The target was ADP-ribose pyrophosphatase from a Bacillota bacterium.

Target sequence: MELRETLIGSEYFFHGMINMRLDQVRTPNGSIAQRVVAEHPGAAAIVTVNQDGRLVLVRQYRHPIGRELLEIPAGKLDGGEPPEQCAVRELSEETGLQPIELLELGKIVTAPGFCNEGITLFFARGVPQQGAKASQDADEFIEIELLEVEQAFSAITQGQIIDAKTICGLMMARAKGLL

Starting minibinder, 66 residues: SETFEFEGEYADDLQIFVERWREWVRKVAGDEELLEHVAAVGAYILSEYELSAEEIERIINAVLNQ

The predicted pose of the binder on its target:
């Protein structure tokens, strides 16, 4: 039996930062089923090493978790923006750095049972941005934290870094010999 | 039914979202499986807005226990 489901139609419940829709699908046995989907614009995230060889992370409070998390710079794609452009923009906005090398590590999906979010992961060597500094949104408060590479990996195993895209990015970068 | 007042950049989106989510929960109430999915996906979307865990729980309860 093939596993693929065929999209028959969609109806939107809500349009906003994340859209909500109801999909009608044909299942492998020919039955019709309904799937509620969170339609995400996608995101980019970037593992960045500064000129001193330290990882550039950001610390941000995450209300649904109820605590601060340590994460690689990341953000949602704007209006059809290529993921590479998003990664560069978010790195600048959150840390004031610009990449002098930029490599794609891969793509992850975060919650494929109900959400189509894909995060494209990048690696960069970052230098201070020339000219005007990036600014954060009025309701975003982000602090920069620099870690030695091995300190970041110890933080993962000790449960201090629990953000999935951050773990995936660091592990992918290491597997590719970039860290 | 309980009303909510939101502040910040996404206040209007949150207001519309809660209203639409409540409406759809009522529309699908007779289909237990679909209701559970609408509830779960709606809660996920709500969690992407910067609300406290307590605010999120209160909204979820109000929408699902209407």
């Amino acid at each position: 039996m093939e596993l693929r489901e065929t999209l028959i139609g969609s109806e939107y419940f809500f349009h906003g930062m994340i859209n909500m829709r109801l999909d009608q699908v044909r299942t492998p046995n020919g039955s019709i089923a309904q799937r509620v989907v969170a339609e995400h614009p996608g995101a980019a995230a970037i593992v960045t090493v500064n000129q001193d060889g330290r990882l550039v992370l950001v610390r941000q409070y995450r209300h649904p978790i109820g605590r601060e998390l340590l994460e690689i710079p990341a953000g949602k794609l704007d209006g059809g923006e290529p993921p590479e452009q998003c990664a560069v923009r978010e790195l600048s906005e959150e840390t004031g750095l610009q990449p002098i090398e930029l490599l794609e590590l891969g793509k992850i999906v975060t919650a494929p049972g109900f959400c189509n979010e894909g995060i494209t992961l990048f690696f960069a060597r970052g230098v201070p941005q020339q000219g005007a500094k990036a600014s954060q949104d009025a309701d975003e408060f982000i602090e920069i934290e620099l870690l030695e590479v091995e300190q970041a990996f110890s933080a993962i195993t000790q449960g201090q870094i629990i953000d999935a895209k951050t773990i995936c990015g660091l592990m992918m970068a290491r597997a590719k010999g970039l860290l | 039914s309980e009303t909510f007042e939101f502040e910040g950049e996404y206040a209007d989106d949150l207001q519309i979202f809660v209203e639409r989510w409540r409406e759809w929960v009522r529309k699908v109430a007779g289909d237990e499986e679909l209701l559970e999915h609408v509830a779960a996906v709606g809660a996920y979307i709500l969690s992407e807005y910067e609300l406290s865990a307590e605010e999120i729980e209160r909204i979820i309860n109000a929408v699902l226990n209407q």

All structures and binding effects described here were predicted by computer, and none was measured experimentally.

## Mutant 1: position 38

With the starting design as the reference, V to A at position 38 caused a large decrease in predicted affinity. The valine, on the binder's second helix, had rested against target F13, and the mutant could not be placed reliably on the target. Alanine is two methyl groups smaller and may have left a gap that its neighbors in this design could not fill.

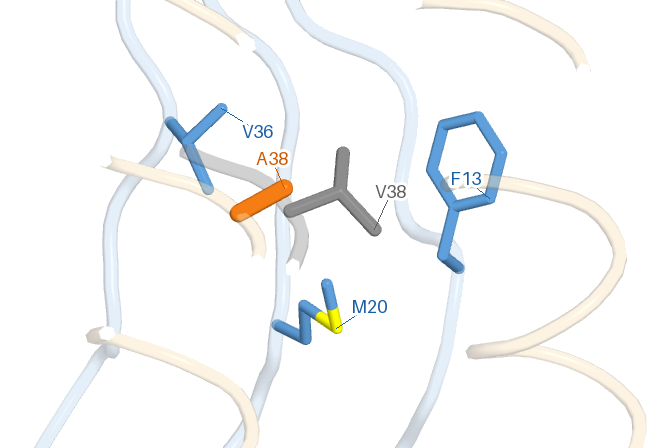
V to A at binder position 38, with the old side chain in gray, the new one in orange, and target F13, M20 and V36 in blue. In every panel, a dashed line is a polar contact in that particular model; some don't hold up in repeat predictions, and the text doesn't count them.

## Mutant 2: position 44

Predicted affinity fell steeply with Y to V at position 44. In the reference, this helix 2 tyrosine lay against target I18, A38, F114 and C115. No dependable complex emerged with valine, whose short, branched side chain probably could not cover the same broad, nonpolar patch.

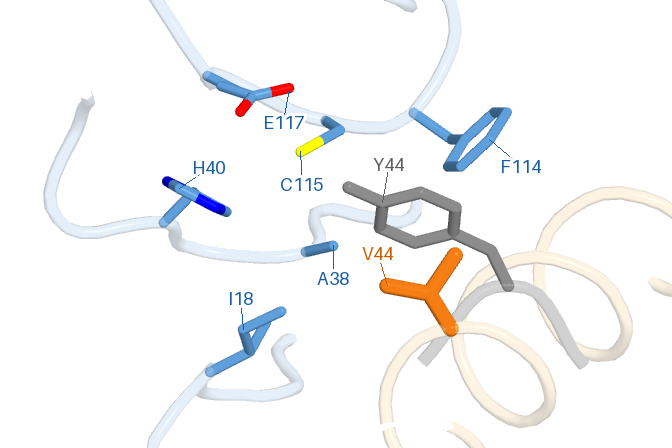
Y to V at binder position 44, with target I18, A38, F114 and C115.

## Mutant 3: position 41

The substitution V to Y at position 41 greatly reduced predicted binding. From helix 2, the valine had nestled among target M20, V36, A38 and F114. The mutant's binding mode was uncertain, but a space that suited valine may well have been too tight for an aromatic ring.

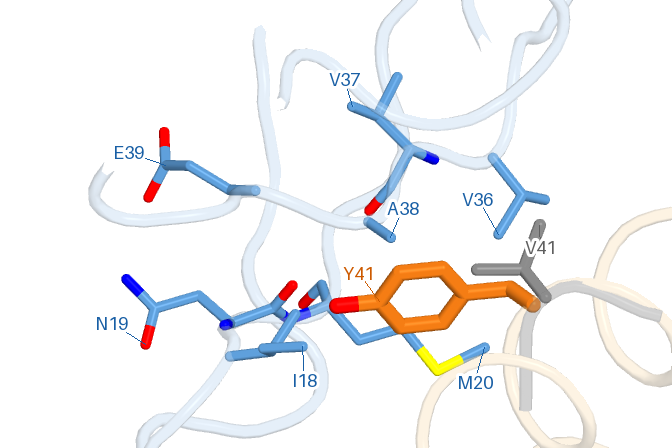
V to Y at binder position 41, overlaid on the reference pose near target M20, V36 and A38.

## Mutant 4: position 44

With Y to Q at position 44, predicted affinity decreased sharply. The tyrosine's contacts with target I18, A38, F114 and C115 gave way to a poorly defined complex. Glutamine reaches farther than valine but is flexible and polar, so the two results suggested that this patch needed a broad hydrophobic face.

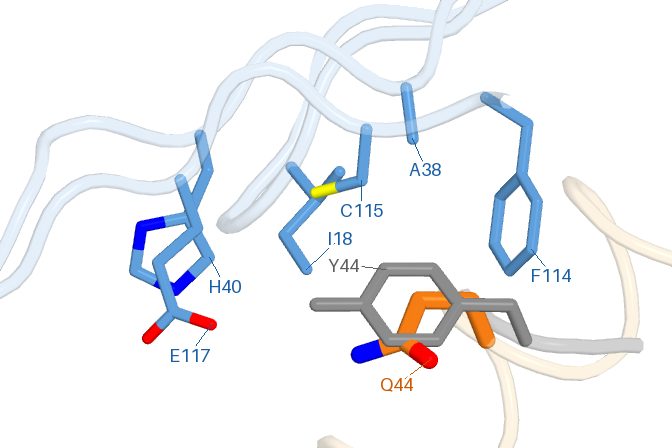
Y to Q at binder position 44, with target I18, A38, F114 and C115.

## Mutant 5: positions 34 and 45

This mutant combined L to Q at position 34 with I to W at position 45, and predicted binding was much reduced. On helix 2, the leucine had touched target Q34, while the isoleucine sat against target I18, M20 and A38. The mutant had no trustworthy placement. Tryptophan may have crowded the interface, or glutamine may have removed useful nonpolar surface, but the effects could not be separated.

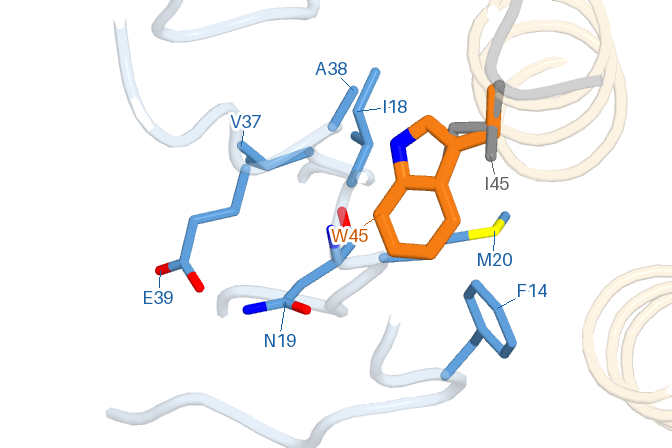
I to W at binder position 45, overlaid on the reference pose near target I18, M20 and A38.

## Mutant 6: positions 38 and 50

Pairing V to E at position 38 with E to R at position 50 brought a large fall in predicted affinity. The valine had contacted target F13, whereas the glutamate, in a binder loop, had no consistent partner. How the mutant would sit was unclear. A charge beside the target's aromatic ring was a plausible cause, since burying a carboxylate is costly, though the arginine could also have contributed.

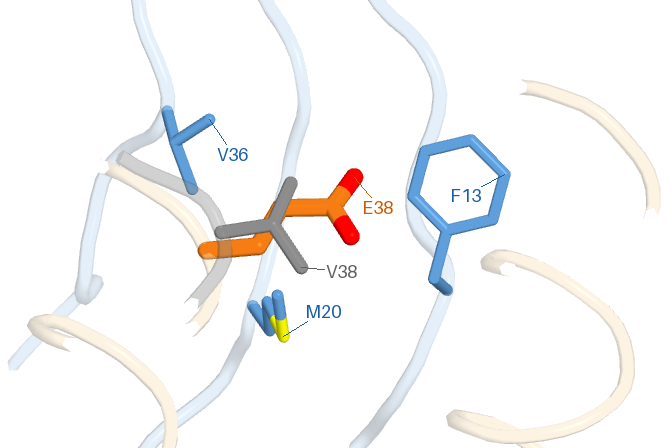
V to E at binder position 38, with target F13, M20 and V36.

## Mutant 7: position 50

Predicted binding was essentially unchanged by E to Y at position 50. The loop glutamate had made no lasting contact, and the tyrosine only grazed target D139. A large ring apparently offered little where it had so little to lean on, and the starting design remained the reference.

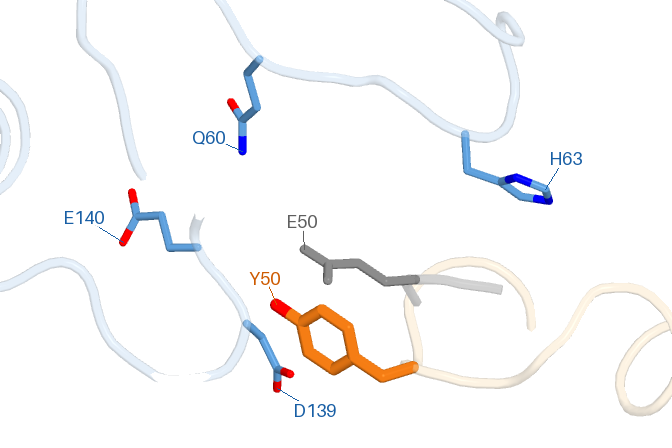
E to Y at binder position 50, with target Q60, H63, D139 and E140.

## Mutant 8: positions 34 and 56

Together, L to A at position 34 and I to Q at position 56 strongly reduced predicted binding. The leucine had met target Q34, while the isoleucine, on helix 3, had no regular contact with the target. No convincing complex was obtained. The shorter side chain at 34 might have mattered, or a polar residue at 56 might have disturbed the binder's own fold.

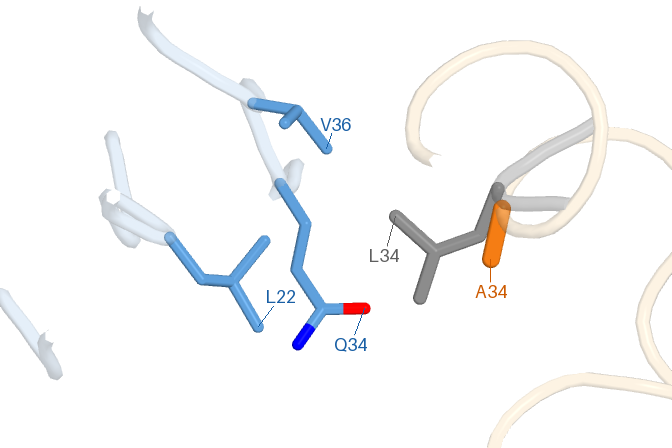
L to A at binder position 34, overlaid on the reference pose near target L22, Q34 and V36.

## Mutant 9: position 24

Predicted affinity rose sharply with W to L at position 24. The helix 1 tryptophan had lain against target E11 and F13. Leucine kept the F13 contact and reached target M20 and L22, giving it wholly hydrophobic partners on the target's strands.

Elsewhere, binder D13, F17 and R20 gained contacts with target F14, M20 and F13, respectively, although binder H37 lost touch with target V36. The smaller side chain seemed to let helix 1 settle more closely onto the surface. This mutant became the reference.

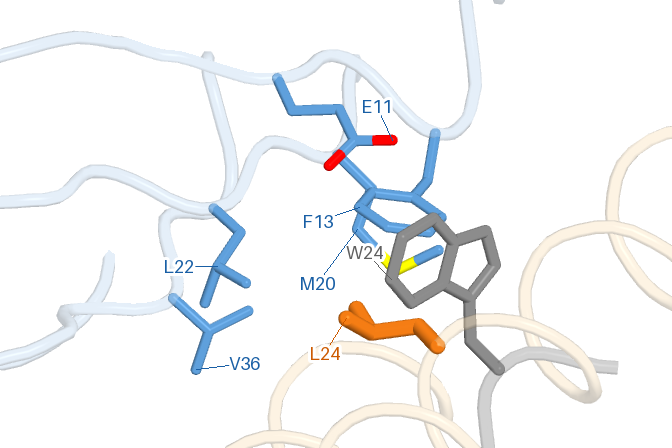
W to L at binder position 24, with target E11, F13, M20 and L22.

## Mutant 10: position 41

Substituting V to G at position 41 produced a large decrease in predicted affinity. Where valine had engaged target M20, V36, A38 and F114, glycine merely brushed M20, A38 and F114. Binder A40 picked up target F114, binder Y44 traded target A38 for H40, and binder D13 lost target F14.

Glycine probably left a hollow, and it also tends to destabilize helices. Taken with the tyrosine result, this pointed to a narrow size preference at position 41.

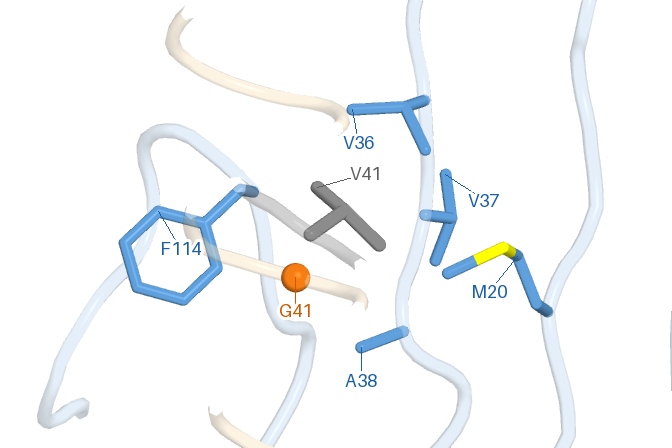
V to G at binder position 41, with target M20, V36, A38 and F114.

## Mutant 11: positions 10 and 20

Predicted binding was greatly reduced by Y to L at position 10 combined with R to V at position 20. The loop residue at 10 still touched target M17. On helix 1, valine preserved the contact with target F13 but could not reproduce arginine's hydrogen bonds to the backbone of target Y12 and F13.

Binder D13 also parted from target F14, and binder F17 and W21 from target M20. Losing the hydrogen bonds may have loosened the helix, although neither substitution was tested alone.

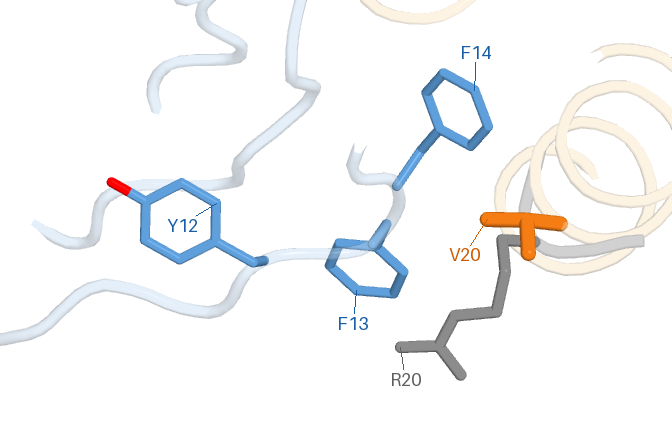
R to V at binder position 20, with target Y12, F13 and F14.

## Mutant 12: positions 21 and 38

With W to L at position 21 and V to A at position 38, predicted affinity increased. Leucine on helix 1 kept the tryptophan's contact with target M20, while alanine only skimmed target V36, the valine's partner in the reference. Binder V28 and L34 gained contacts with target L22 and V36, respectively. Against that, binder D13 and I45 lost target F14, and binder E9 came near the similarly charged target D139.

The same alanine had been very costly in the starting design. With leucines at 21 and 24, the helices perhaps fitted together differently and could accommodate it, but its own contribution was not isolated. Both substitutions were carried into the new reference.

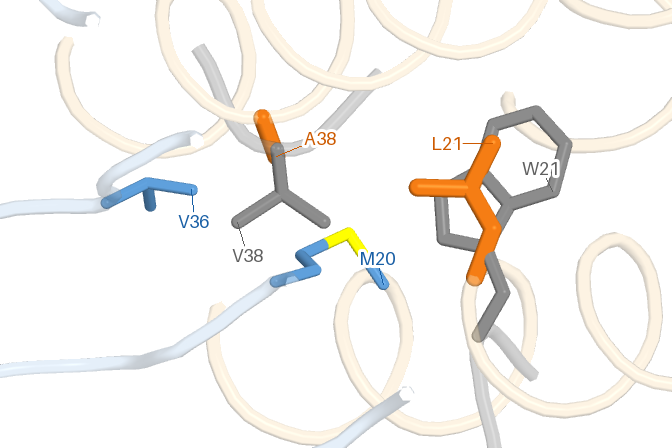
W to L at binder position 21 and V to A at position 38, with target M20 and V36.

## Mutant 13: positions 34 and 44

Combining L to A at position 34 with Y to F at position 44 left predicted affinity about level. Alanine kept only a faint touch on target Q34 and V36. Phenylalanine retained the tyrosine's contacts with target I18, A38, F114 and C115 and added H40. Binder D31 gained a hydrogen bond to target Q34, and binder L24 lost target L22.

Given the valine and glutamine results, the ring at 44 seemed more important than its hydroxyl, though the two substitutions could have offset each other. Neither was kept.

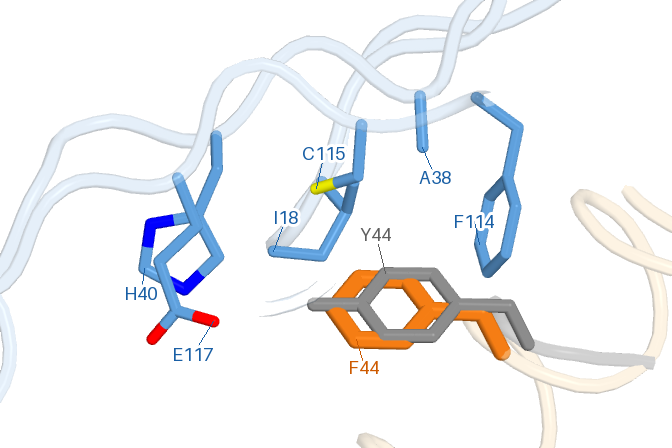
Y to F at binder position 44, with target I18, A38, H40, F114 and C115.

## Mutant 14: position 17

A steep fall in predicted affinity followed F to H at position 17. The helix 1 phenylalanine had pressed against target F14 and M20, and the mutant lacked a well-defined binding position. Histidine is also aromatic, but it is smaller and more polar, which likely made it a poor match for these oily side chains.

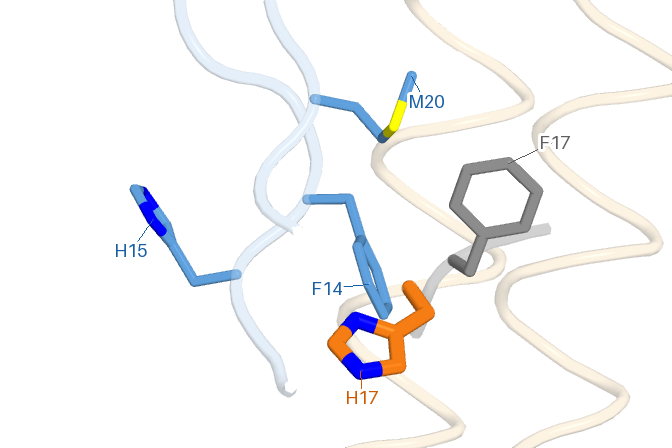
F to H at binder position 17, with target F14, H15 and M20.

## Mutant 15: positions 37 and 47

Predicted affinity decreased greatly with H to V at position 37 and S to I at position 47, both on helix 2. The histidine contacted target V36 in this reference, whereas valine hardly reached target V36 and F114. Isoleucine met target P64, as serine had. Binder S52 lost its contact with target H63, and binder E9 moved away from target D139, which should have eased repulsion. These modest shifts did not explain so large a loss.

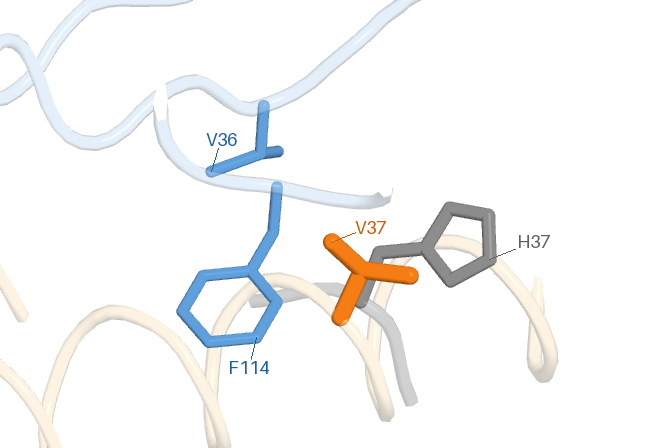
H to V at binder position 37, with target V36 and F114.

## Mutant 16: position 10

After Y to H at position 10, predicted binding stayed much the same. Both rings leaned on target M17 from a binder loop, suggesting that this site tolerated a polar ring better than position 17 did. The reference was retained.

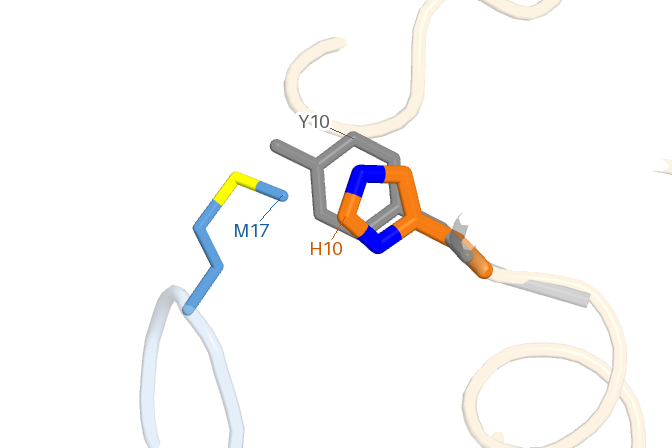
Y to H at binder position 10, with target M17.

## The best design and what the predictions favored

Mutant 12 ranked highest, with predicted binding greatly improved over the start. It carried W to L at position 21, W to L at position 24 and V to A at position 38, and its interface was modelled with confidence.

Final sequence: SETFEFEGEYADDLQIFVERLRELVRKVAGDEELLEHAAAVGAYILSEYELSAEEIERIINAVLNQ

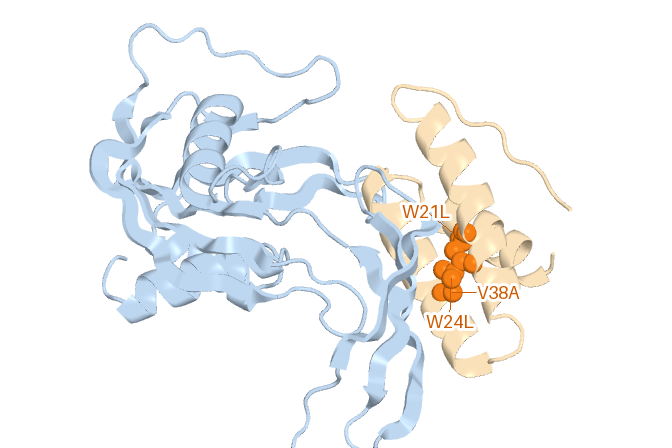
The whole final complex, with the target in pale blue, the binder in pale orange and the side chains that differ from the start as orange spheres.

The predictions favored well-fitted hydrophobic side chains over the surface formed by target F13, F14, I18, M20, L22, V36, A38 and F114. On binder helix 1, that meant phenylalanine at 17 and leucine rather than tryptophan at 24, the clearest single gain. On helix 2, it meant a compact valine at 41, an aromatic ring at 44 and probably an aliphatic residue such as isoleucine at 45. Leucine at 21 and alanine at 38 were supported only as a pair, with leucine already at 24.

Around this core, binder K27, E48 and E50 formed modelled salt bridges with target E11, K76 and R62, respectively, and binder Y49 hydrogen-bonded to the backbone of target M17. Binder R20, H37 and S47 looked worth preserving, though the evidence came from double mutants. Positions 10 and 50 allowed some variation.

Above all, the predictions argued against polar replacements at 17 and 44, removing the ring at 44, and making position 41 much larger or smaller than valine.